Designing a nanobody against a Bacteroidota histidine kinase

The target is a histidine kinase from Bacteroidota, possibly just one domain of it. The site is a mostly helical surface, bordered by a loop, and the binder is a 125-residue nanobody.

Target sequence: MNTTFLAKRVLIVDDEADICLLLSGLLRRLGYQPTCAHFIEEGRQWLDSQQFDAIFLDLNLPDGLGFDLLPFIKEGQNVAKIIMISAFDGQAERRRATEQGADYFIGKPFTRRSVETALQTIQV

Starting nanobody: DVQLVESGGGLVQAGGSLRLSCAASGFTLSDTDMYWGRQAPGKGREWVSGILGIDGDTAYASSVKGRFTISRDNAKNTLYLQMNNLKPEDTALYYCAKLGEDYDSINVLANFAYWGQGTQVTVSS

Predicted structure:
Amino acid sequence: MNTTFLAKRVLIVDDEADICLLLSGLLRRLGYQPTCAHFIEEGRQWLDSQQFDAIFLDLNLPDGLGFDLLPFIKEGQNVAKIIMISAFDGQAERRRATEQGADYFIGKPFTRRSVETALQTIQV
Amino acid sequence: DVQLVESGGGLVQAGGSLRLSCAASGFTLSDTDMYWGRQAPGKGREWVSGILGIDGDTAYASSVKGRFTISRDNAKNTLYLQMNNLKPEDTALYYCAKLGEDYDSINVLANFAYWGQGTQVTVSS
């Protein structure tokens, strides 16, 4: 019995409000507690104020690249698993994400199934 | 069978207000993620607002945030869009939508399996 599933917190960093709402709805139906940030700076503020079990991180954000958050997440006591999301699905971007400590990579457009697969694969 | 019927559109001067209604049948609106979209003449479809079934959380496109409010009346199985401080660029055919059981894309508008015929909003300057 996995009692931790119902208490897990997820941060979503994506500037597209319809995507954040859609992903939040999916995550809530799966028993997660999602929080949405639309900027890198907002994401940093959430990471400073509480711990997360997983982070869905868009690569392209209005105030920079999602890669800018990766070192911040890895420096702290945060054990969050990191799922990168990008419309640009190049081999170089996937390799950079892995090298900087991302646990999974999802191309856009993503699906309900690809999100569920990511969460199962990284055991969140 | 799912049906969505929009109403409440019309001609209004800039700065004015309208409330759109979307009467839903064939499913329970309070259990369902619901959306408003619009299409201006000669332009592509645009997501406007959404409300989640599970907890009533809402989101808005940046072009309408602070001016539009999505809500629902579960007893009437009806979705609403309150539109204040209307601008000429809000002129469009407005429609409500819900997702189908399966969807395969990030674009919420591309994932809609059900939508109504729409109601026209025209904002004069």

Numbering runs sequentially along each chain and follows no antibody scheme. On the target, a hydrophobic patch including Ile19, Leu21, Leu22 and Leu23 is flanked by Asp18, Arg28 and Arg29, with the stretch from Pro109 to Arg112 alongside. All structures and binding effects here come from computation, with none measured in the laboratory.

1. Problem: Binder Asp33 and Asp55 form salt bridges with target Arg29 and Arg28, respectively. Binder Ile51 grazes target Leu21, while binder Ile106 rests on target Pro109 and Phe110, sharing a backbone hydrogen bond with the latter. Gain, loss or no change from D33A/I51L/D55S/I106L? Solution: A large predicted loss, with no reliable binding pose. Removing both acidic partners of the arginines is a plausible cause, though the four edits cannot be separated.

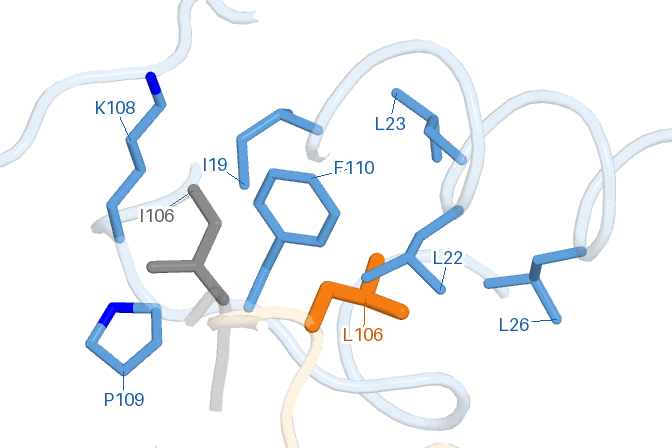
I106L near target Ile19, Leu22, Pro109 and Phe110, with the old side chain gray, the new one orange and target residues blue. The close-ups each come from a single predicted structure, whose polar contacts are dashed; the text follows the consensus of the predictions, so the two can differ.

2. Problem: In the binder's CDR3 loop, Glu101 has no steady contact, and Ser105 only brushes target Leu22, Phe110 and Thr111. Does the E101D/S105N mutant still hold onto the target as well as before? Solution: Yes, about as well in the prediction, and the starting design stays. Asn105 brushes target Pro109 and Phe110, while binder Val108 loses its packing against target Asp18. Modest polar swaps at lightly engaged positions appear to matter little.

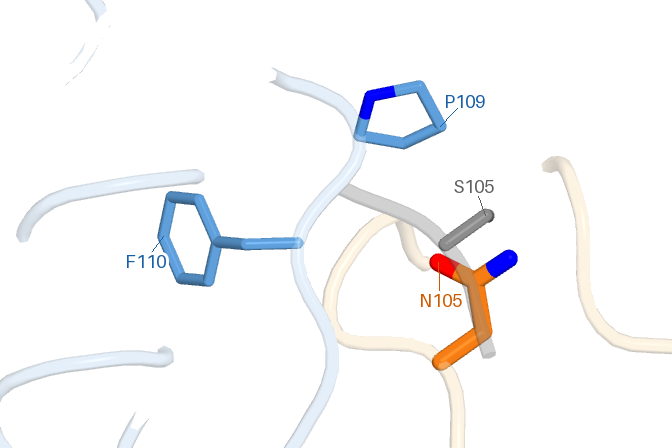
S105N beside target Pro109 and Phe110.

3. Problem: Binder Ala59, in CDR2, sits against target Ala17 and Leu21. Good or bad for binding: A59L? Solution: Very bad, by prediction. The mutant cannot be placed on the target with confidence. Since this is a lone edit, it suggests that a space suited to a methyl group cannot readily take a branched leucine.

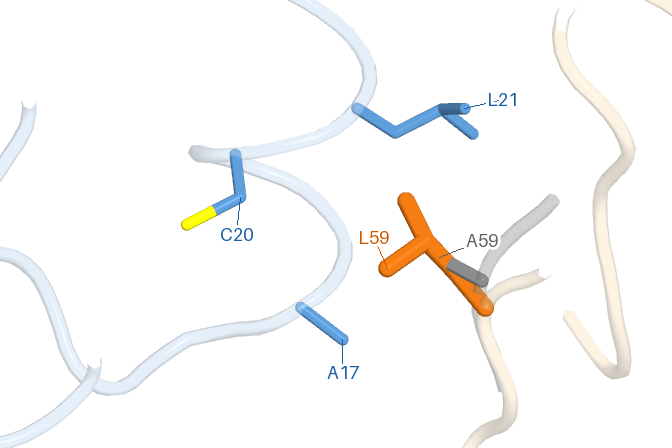
A59L beside target Ala17, Cys20 and Leu21.

4. Problem: In CDR2, binder Leu52 lies on target Leu21 and Gly25, and binder Ile54 on target Arg28 and Arg29. What is your verdict on L52H/I54Y: a help, a hindrance, or neither? Solution: A major predicted hindrance, leaving no dependable pose. Aliphatic side chains may fit the helix and the arginine stems better than these more polar rings, but either edit could be responsible.

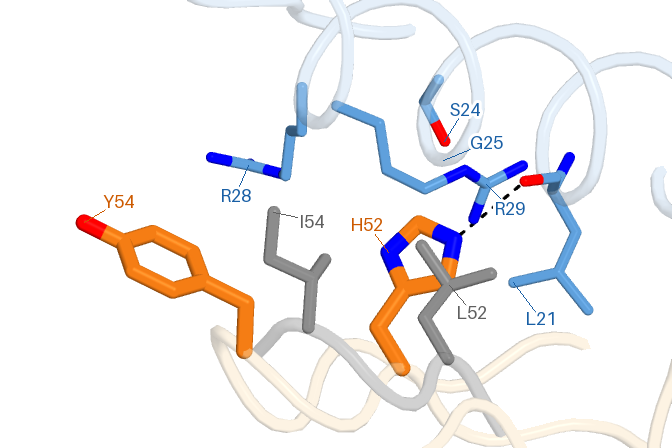
L52H/I54Y with target Leu21, Gly25, Arg28 and Arg29.

5. Problem: Binder Asp33 pairs with target Arg29, and binder Ala59 meets target Ala17 and Leu21. In CDR3, Leu99 grazes target Leu22, and Val108 contacts target Asp18 and Leu22. Would D33E/A59R/L99K/V108Y bind more weakly than the best design so far, or more strongly? Solution: Much more weakly, the prediction says, and no convincing complex forms. Long, charged side chains probably suit the target's leucines poorly, and the tyrosine may add crowding.

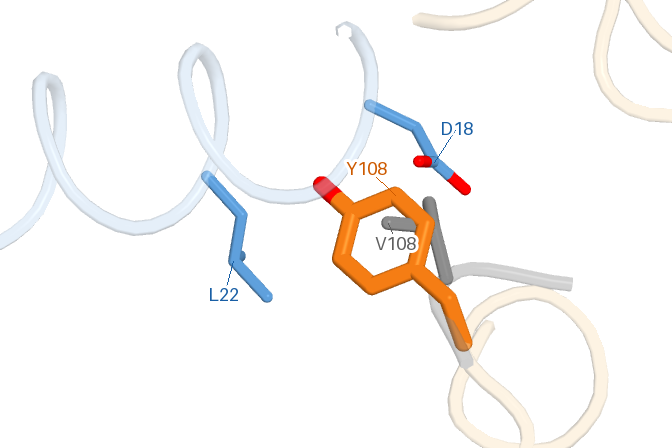
V108Y, overlaid on the earlier design's pose, with target Asp18 and Leu22.

6. Problem: Binder Asp33, Ala59 and Val108 have those same partners, and binder Ile106 holds target Pro109 and Phe110. Is D33E/A59Y/I106M/V108H harmful or helpful to the complex? Solution: Harmful, as modelled. Glu33 keeps the salt bridge and reaches target Leu21, while Tyr59 contacts target Cys20 and Leu21 and hydrogen-bonds to Ser24. However, Met106 and His108 make no steady contact, and binder Leu52 leaves target Gly25. The losses in CDR3 may outweigh the new contacts.

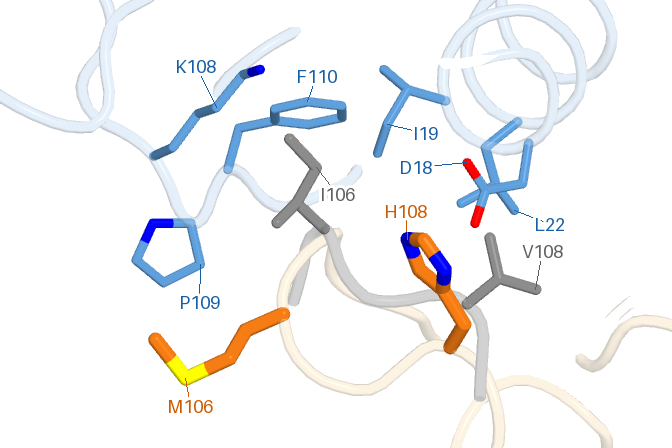
I106M/V108H with target Asp18, Leu22, Pro109 and Phe110.

7. Problem: Binder Asp33 pairs with target Arg29, and binder Leu52 covers target Leu21 and Gly25. In CDR3, Tyr103 leans on target Leu22, which binder Ser105 skims. Gain, loss or no change from D33Y/L52I/Y103F/S105M? Solution: A large computed loss, without a trustworthy pose. As in the first mutant, the acid at position 33 is gone, which makes it a suspect, although the other edits may contribute.

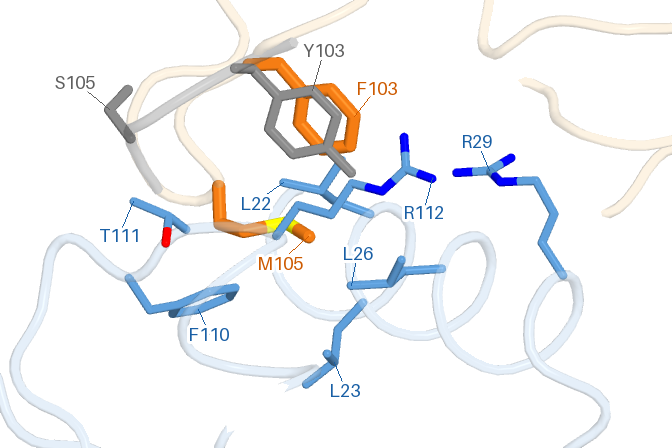
Y103F/S105M, overlaid on the earlier design's pose, with target Leu22, Arg29, Phe110 and Arg112.

8. Problem: Binder Ala59 touches target Ala17 and Leu21, while binder Ser105 skims target Leu22, Phe110 and Thr111. Does A59F/S105F still hold onto the target as well as before? Solution: No, it is predicted to hold on less well. Yet Phe105 nestles against target Leu22, Leu23, Leu26, Phe110 and Thr111, with a backbone hydrogen bond to Phe110. Binder Phe59 meets target Cys20 and Leu21, and binder Tyr35 also reaches that leucine. These richer contacts do not explain the loss, though A59L suggests that replacing the alanine is costly.

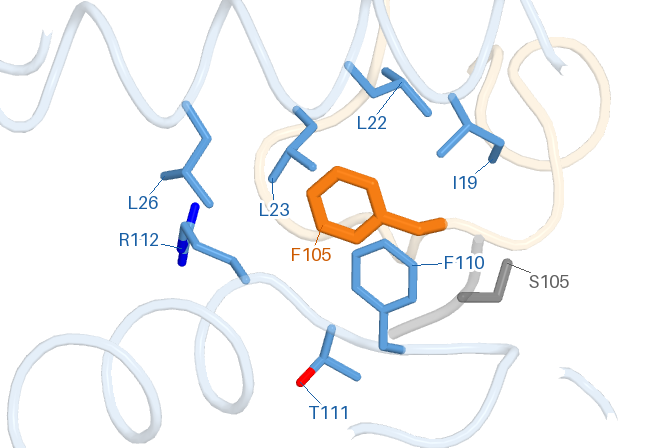
S105F among target Leu22, Leu23, Leu26, Phe110 and Thr111.

9. Problem: Binder Ala59 and Val108 sit on the target helix, while binder Asp104 touches target Thr111 and binder Ile106 holds target Pro109 and Phe110. Good or bad for binding: A59V/D104N/I106L/V108K? Solution: Very bad in the prediction, with no reliable pose. This mutant again enlarges position 59, repeats I106L and puts a charge where valine meets target Leu22. Any of these might be to blame.

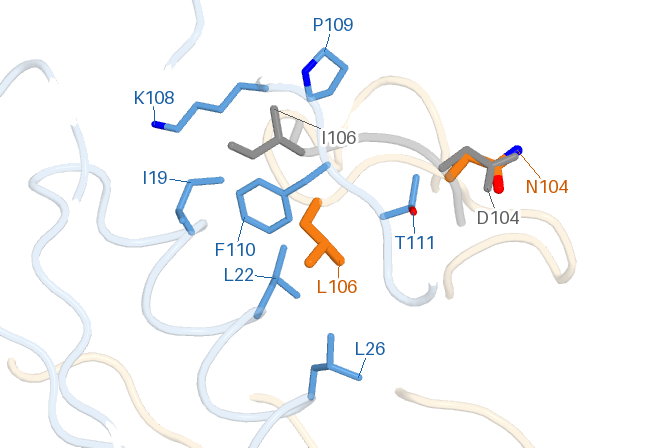
D104N/I106L with target Leu22, Pro109, Phe110 and Thr111.

10. Problem: Binder Gly50, in CDR2, only just reaches target Leu21. Your verdict on G50Y: a help, a hindrance, or neither? Solution: A severe predicted hindrance, and the pose becomes uncertain. A faint contact need not mean spare room, and a tyrosine ring here probably collides with the target helix or neighboring binder residues.

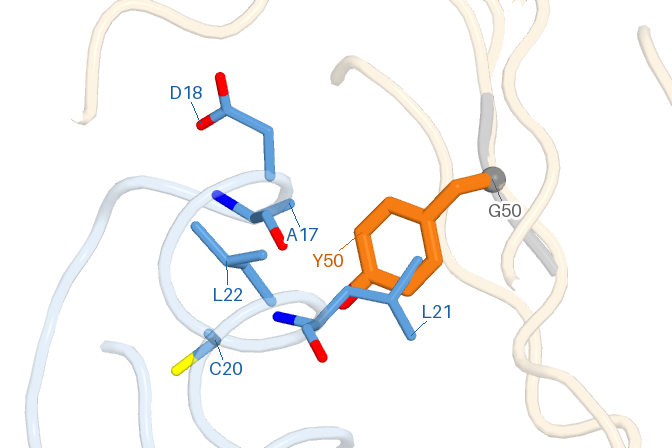
G50Y, overlaid on the earlier design's pose, with target Ala17, Asp18, Leu21 and Leu22.

11. Problem: The starting nanobody is still the best design so far. Its Ser105 skims target Leu22, Phe110 and Thr111, and its Phe112, also in CDR3, has no steady contact. Would S105Y/F112L bind more weakly or more strongly? Solution: More strongly, by prediction, and both edits carry forward. Tyr105 lies against target Pro109 and Thr111, while binder Leu112 makes no steady contact. Target Arg112 gains a backbone hydrogen bond from binder Tyr103 and packing from binder Ile106, although binder Val108 loses target Leu22. The ring may settle CDR3 along the target loop, but F112L could also help by reshaping CDR3.

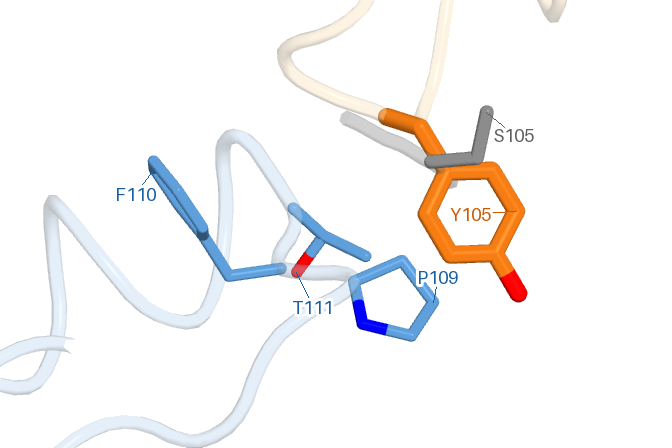
S105Y beside target Pro109, Phe110 and Thr111.

12. Problem: Binder Val108 now rests only on target Asp18. Is V108P harmful or helpful to the complex? Solution: Helpful, as computed, and the edit is kept. Pro108 contacts both Asp18 and Leu22 of the target. Binder Asn107 gains packing against target Ile19 and Pro109, and binder Ala59 against target Ala17. Proline restricts the backbone, so it may hold CDR3 in a shape that fits the helix.

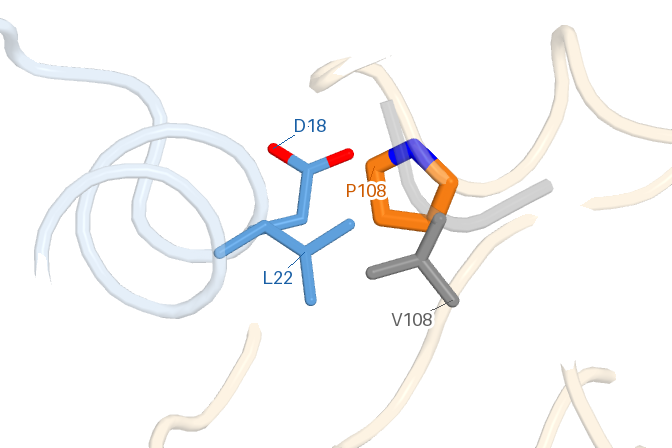
V108P beside target Asp18 and Leu22.

13. Problem: Binder Thr32, in CDR1, has no steady contact, and Asp57, in CDR2, touches target Leu21. Binder Asp104 shares a backbone hydrogen bond with target Arg112. Binder Asn107 contacts target Ile19 and Pro109 and hydrogen-bonds to the Phe110 backbone. Gain, loss or no change from T32S/D57G/D104E/N107S? Solution: A predicted gain, and all four edits are kept. Glu104 retains the backbone bond and adds packing against target Thr111. Ser32 stays out of contact, and Gly57 and Ser107 merely brush the target. Binder Leu52 picks up target Gly25, while binder Tyr105 releases target Pro109. Glutamate's longer reach may help, as may removing an acid beside target Leu21.

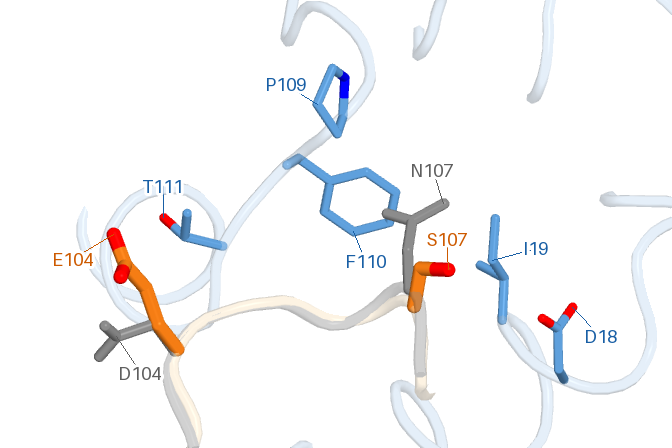
D104E/N107S with target Asp18, Ile19, Pro109, Phe110 and Thr111.

14. Problem: Binder Glu104 and Tyr105 both touch target Thr111, and Glu104 also bonds to target Arg112. Binder Pro108 sits on target Asp18 and Leu22, while binder Leu112 has no steady partner. Does E104D/Y105D/P108A/L112F still hold on as well as before? Solution: No, its predicted hold is far weaker. Both aspartates only graze the target loop, and Ala108 and Phe112 make no steady contact. Binder Tyr103 loses a hydrogen bond to target Arg29, and binder Ile106 loses target Ile19 and Arg112. Together, the edits seem to loosen much of CDR3.

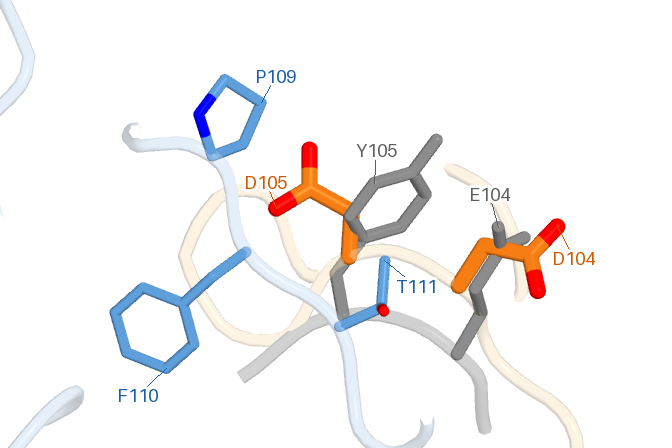
E104D/Y105D beside target Pro109, Phe110 and Thr111.

15. Problem: In the best design so far, Glu104 lies against target Thr111 and shares a backbone hydrogen bond with target Arg112. Good or bad for binding: E104D alone? Solution: Bad, by prediction. Asp104 loses that bond and only brushes target Phe110 and Thr111. The charge is unchanged, so glutamate's extra methylene probably matters in this version of the loop.

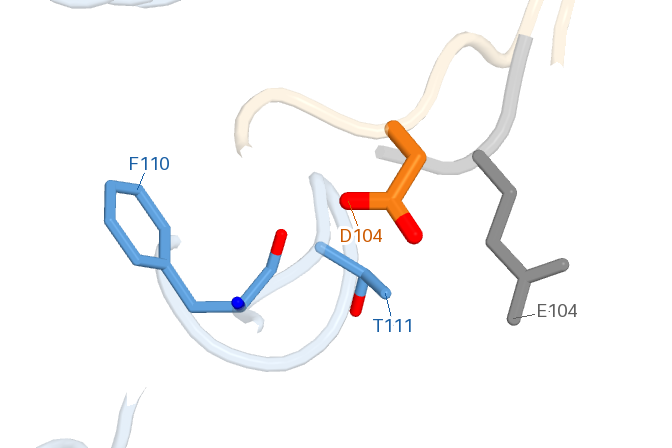
E104D beside target Phe110 and Thr111.

16. Problem: Binder Glu104 has the same contacts, and Ala110, in CDR3, has no steady ones. Your verdict on E104D/A110D: a help, a hindrance, or neither? Solution: A large predicted hindrance. Asp104 keeps the backbone bond this time but again loses its packing against target Thr111, and Asp110 grazes target Pro109. The drop exceeds that from E104D alone, which points to an added cost from A110D, perhaps because it places a charge beside a nonpolar ring.

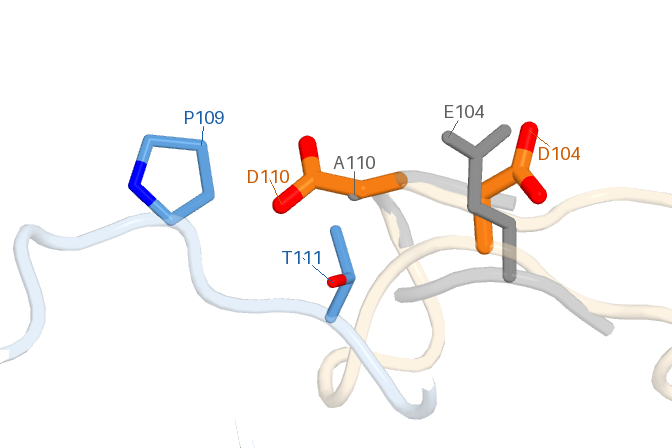
E104D/A110D with target Pro109 and Thr111.

The best design overall is mutant 13, which carries T32S/D57G/D104E/S105Y/N107S/V108P/F112L. It is predicted to bind far better than the starting nanobody, with a confidently modelled interface.

Final nanobody: DVQLVESGGGLVQAGGSLRLSCAASGFTLSDSDMYWGRQAPGKGREWVSGILGIDGGTAYASSVKGRFTISRDNAKNTLYLQMNNLKPEDTALYYCAKLGEDYEYISPLANLAYWGQGTQVTVSS

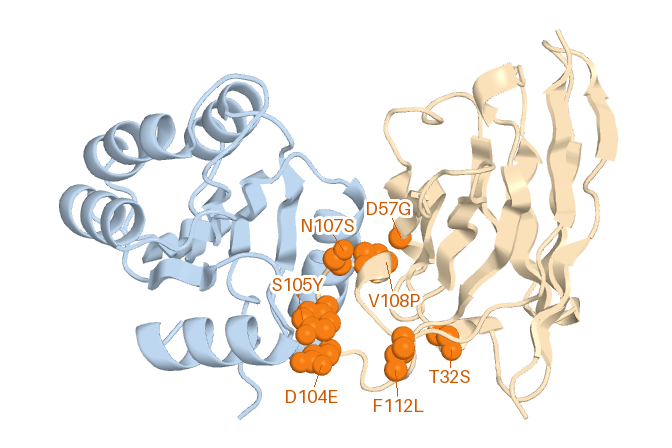
The whole final complex, with the target pale blue, the binder pale orange and side chains that differ from the start as orange spheres.

Along the target helix, the predictions favor close nonpolar packing edged by acids. Binder Trp47, Leu52 and Ala59 together cover target Ala17, Asp18, Leu21 and Gly25, while binder Leu99 and Tyr103 meet target Leu22. Binder Asp33 and Asp55 pair with target Arg29 and Arg28, and binder Ile54 lies against both arginines.

In CDR3, they favor glutamate over aspartate at 104 and proline over valine at 108, each supported by a single edit. Tyrosine at 105, against target Thr111, is favored in combination with F112L. Binder Ile106 fills the hydrophobic patch around target Ile19, Leu22, Leu23 and Phe110, and backbone hydrogen bonds tie CDR3 to target Phe110 and Arg112.

The predictions argue against enlarging binder Ala59, placing a bulky ring at 50 or adding an acid at 110. Less certainly, because those edits come in groups, they also argue against removing the salt-bridging acids or replacing binder Leu52, Ile54 or Ile106.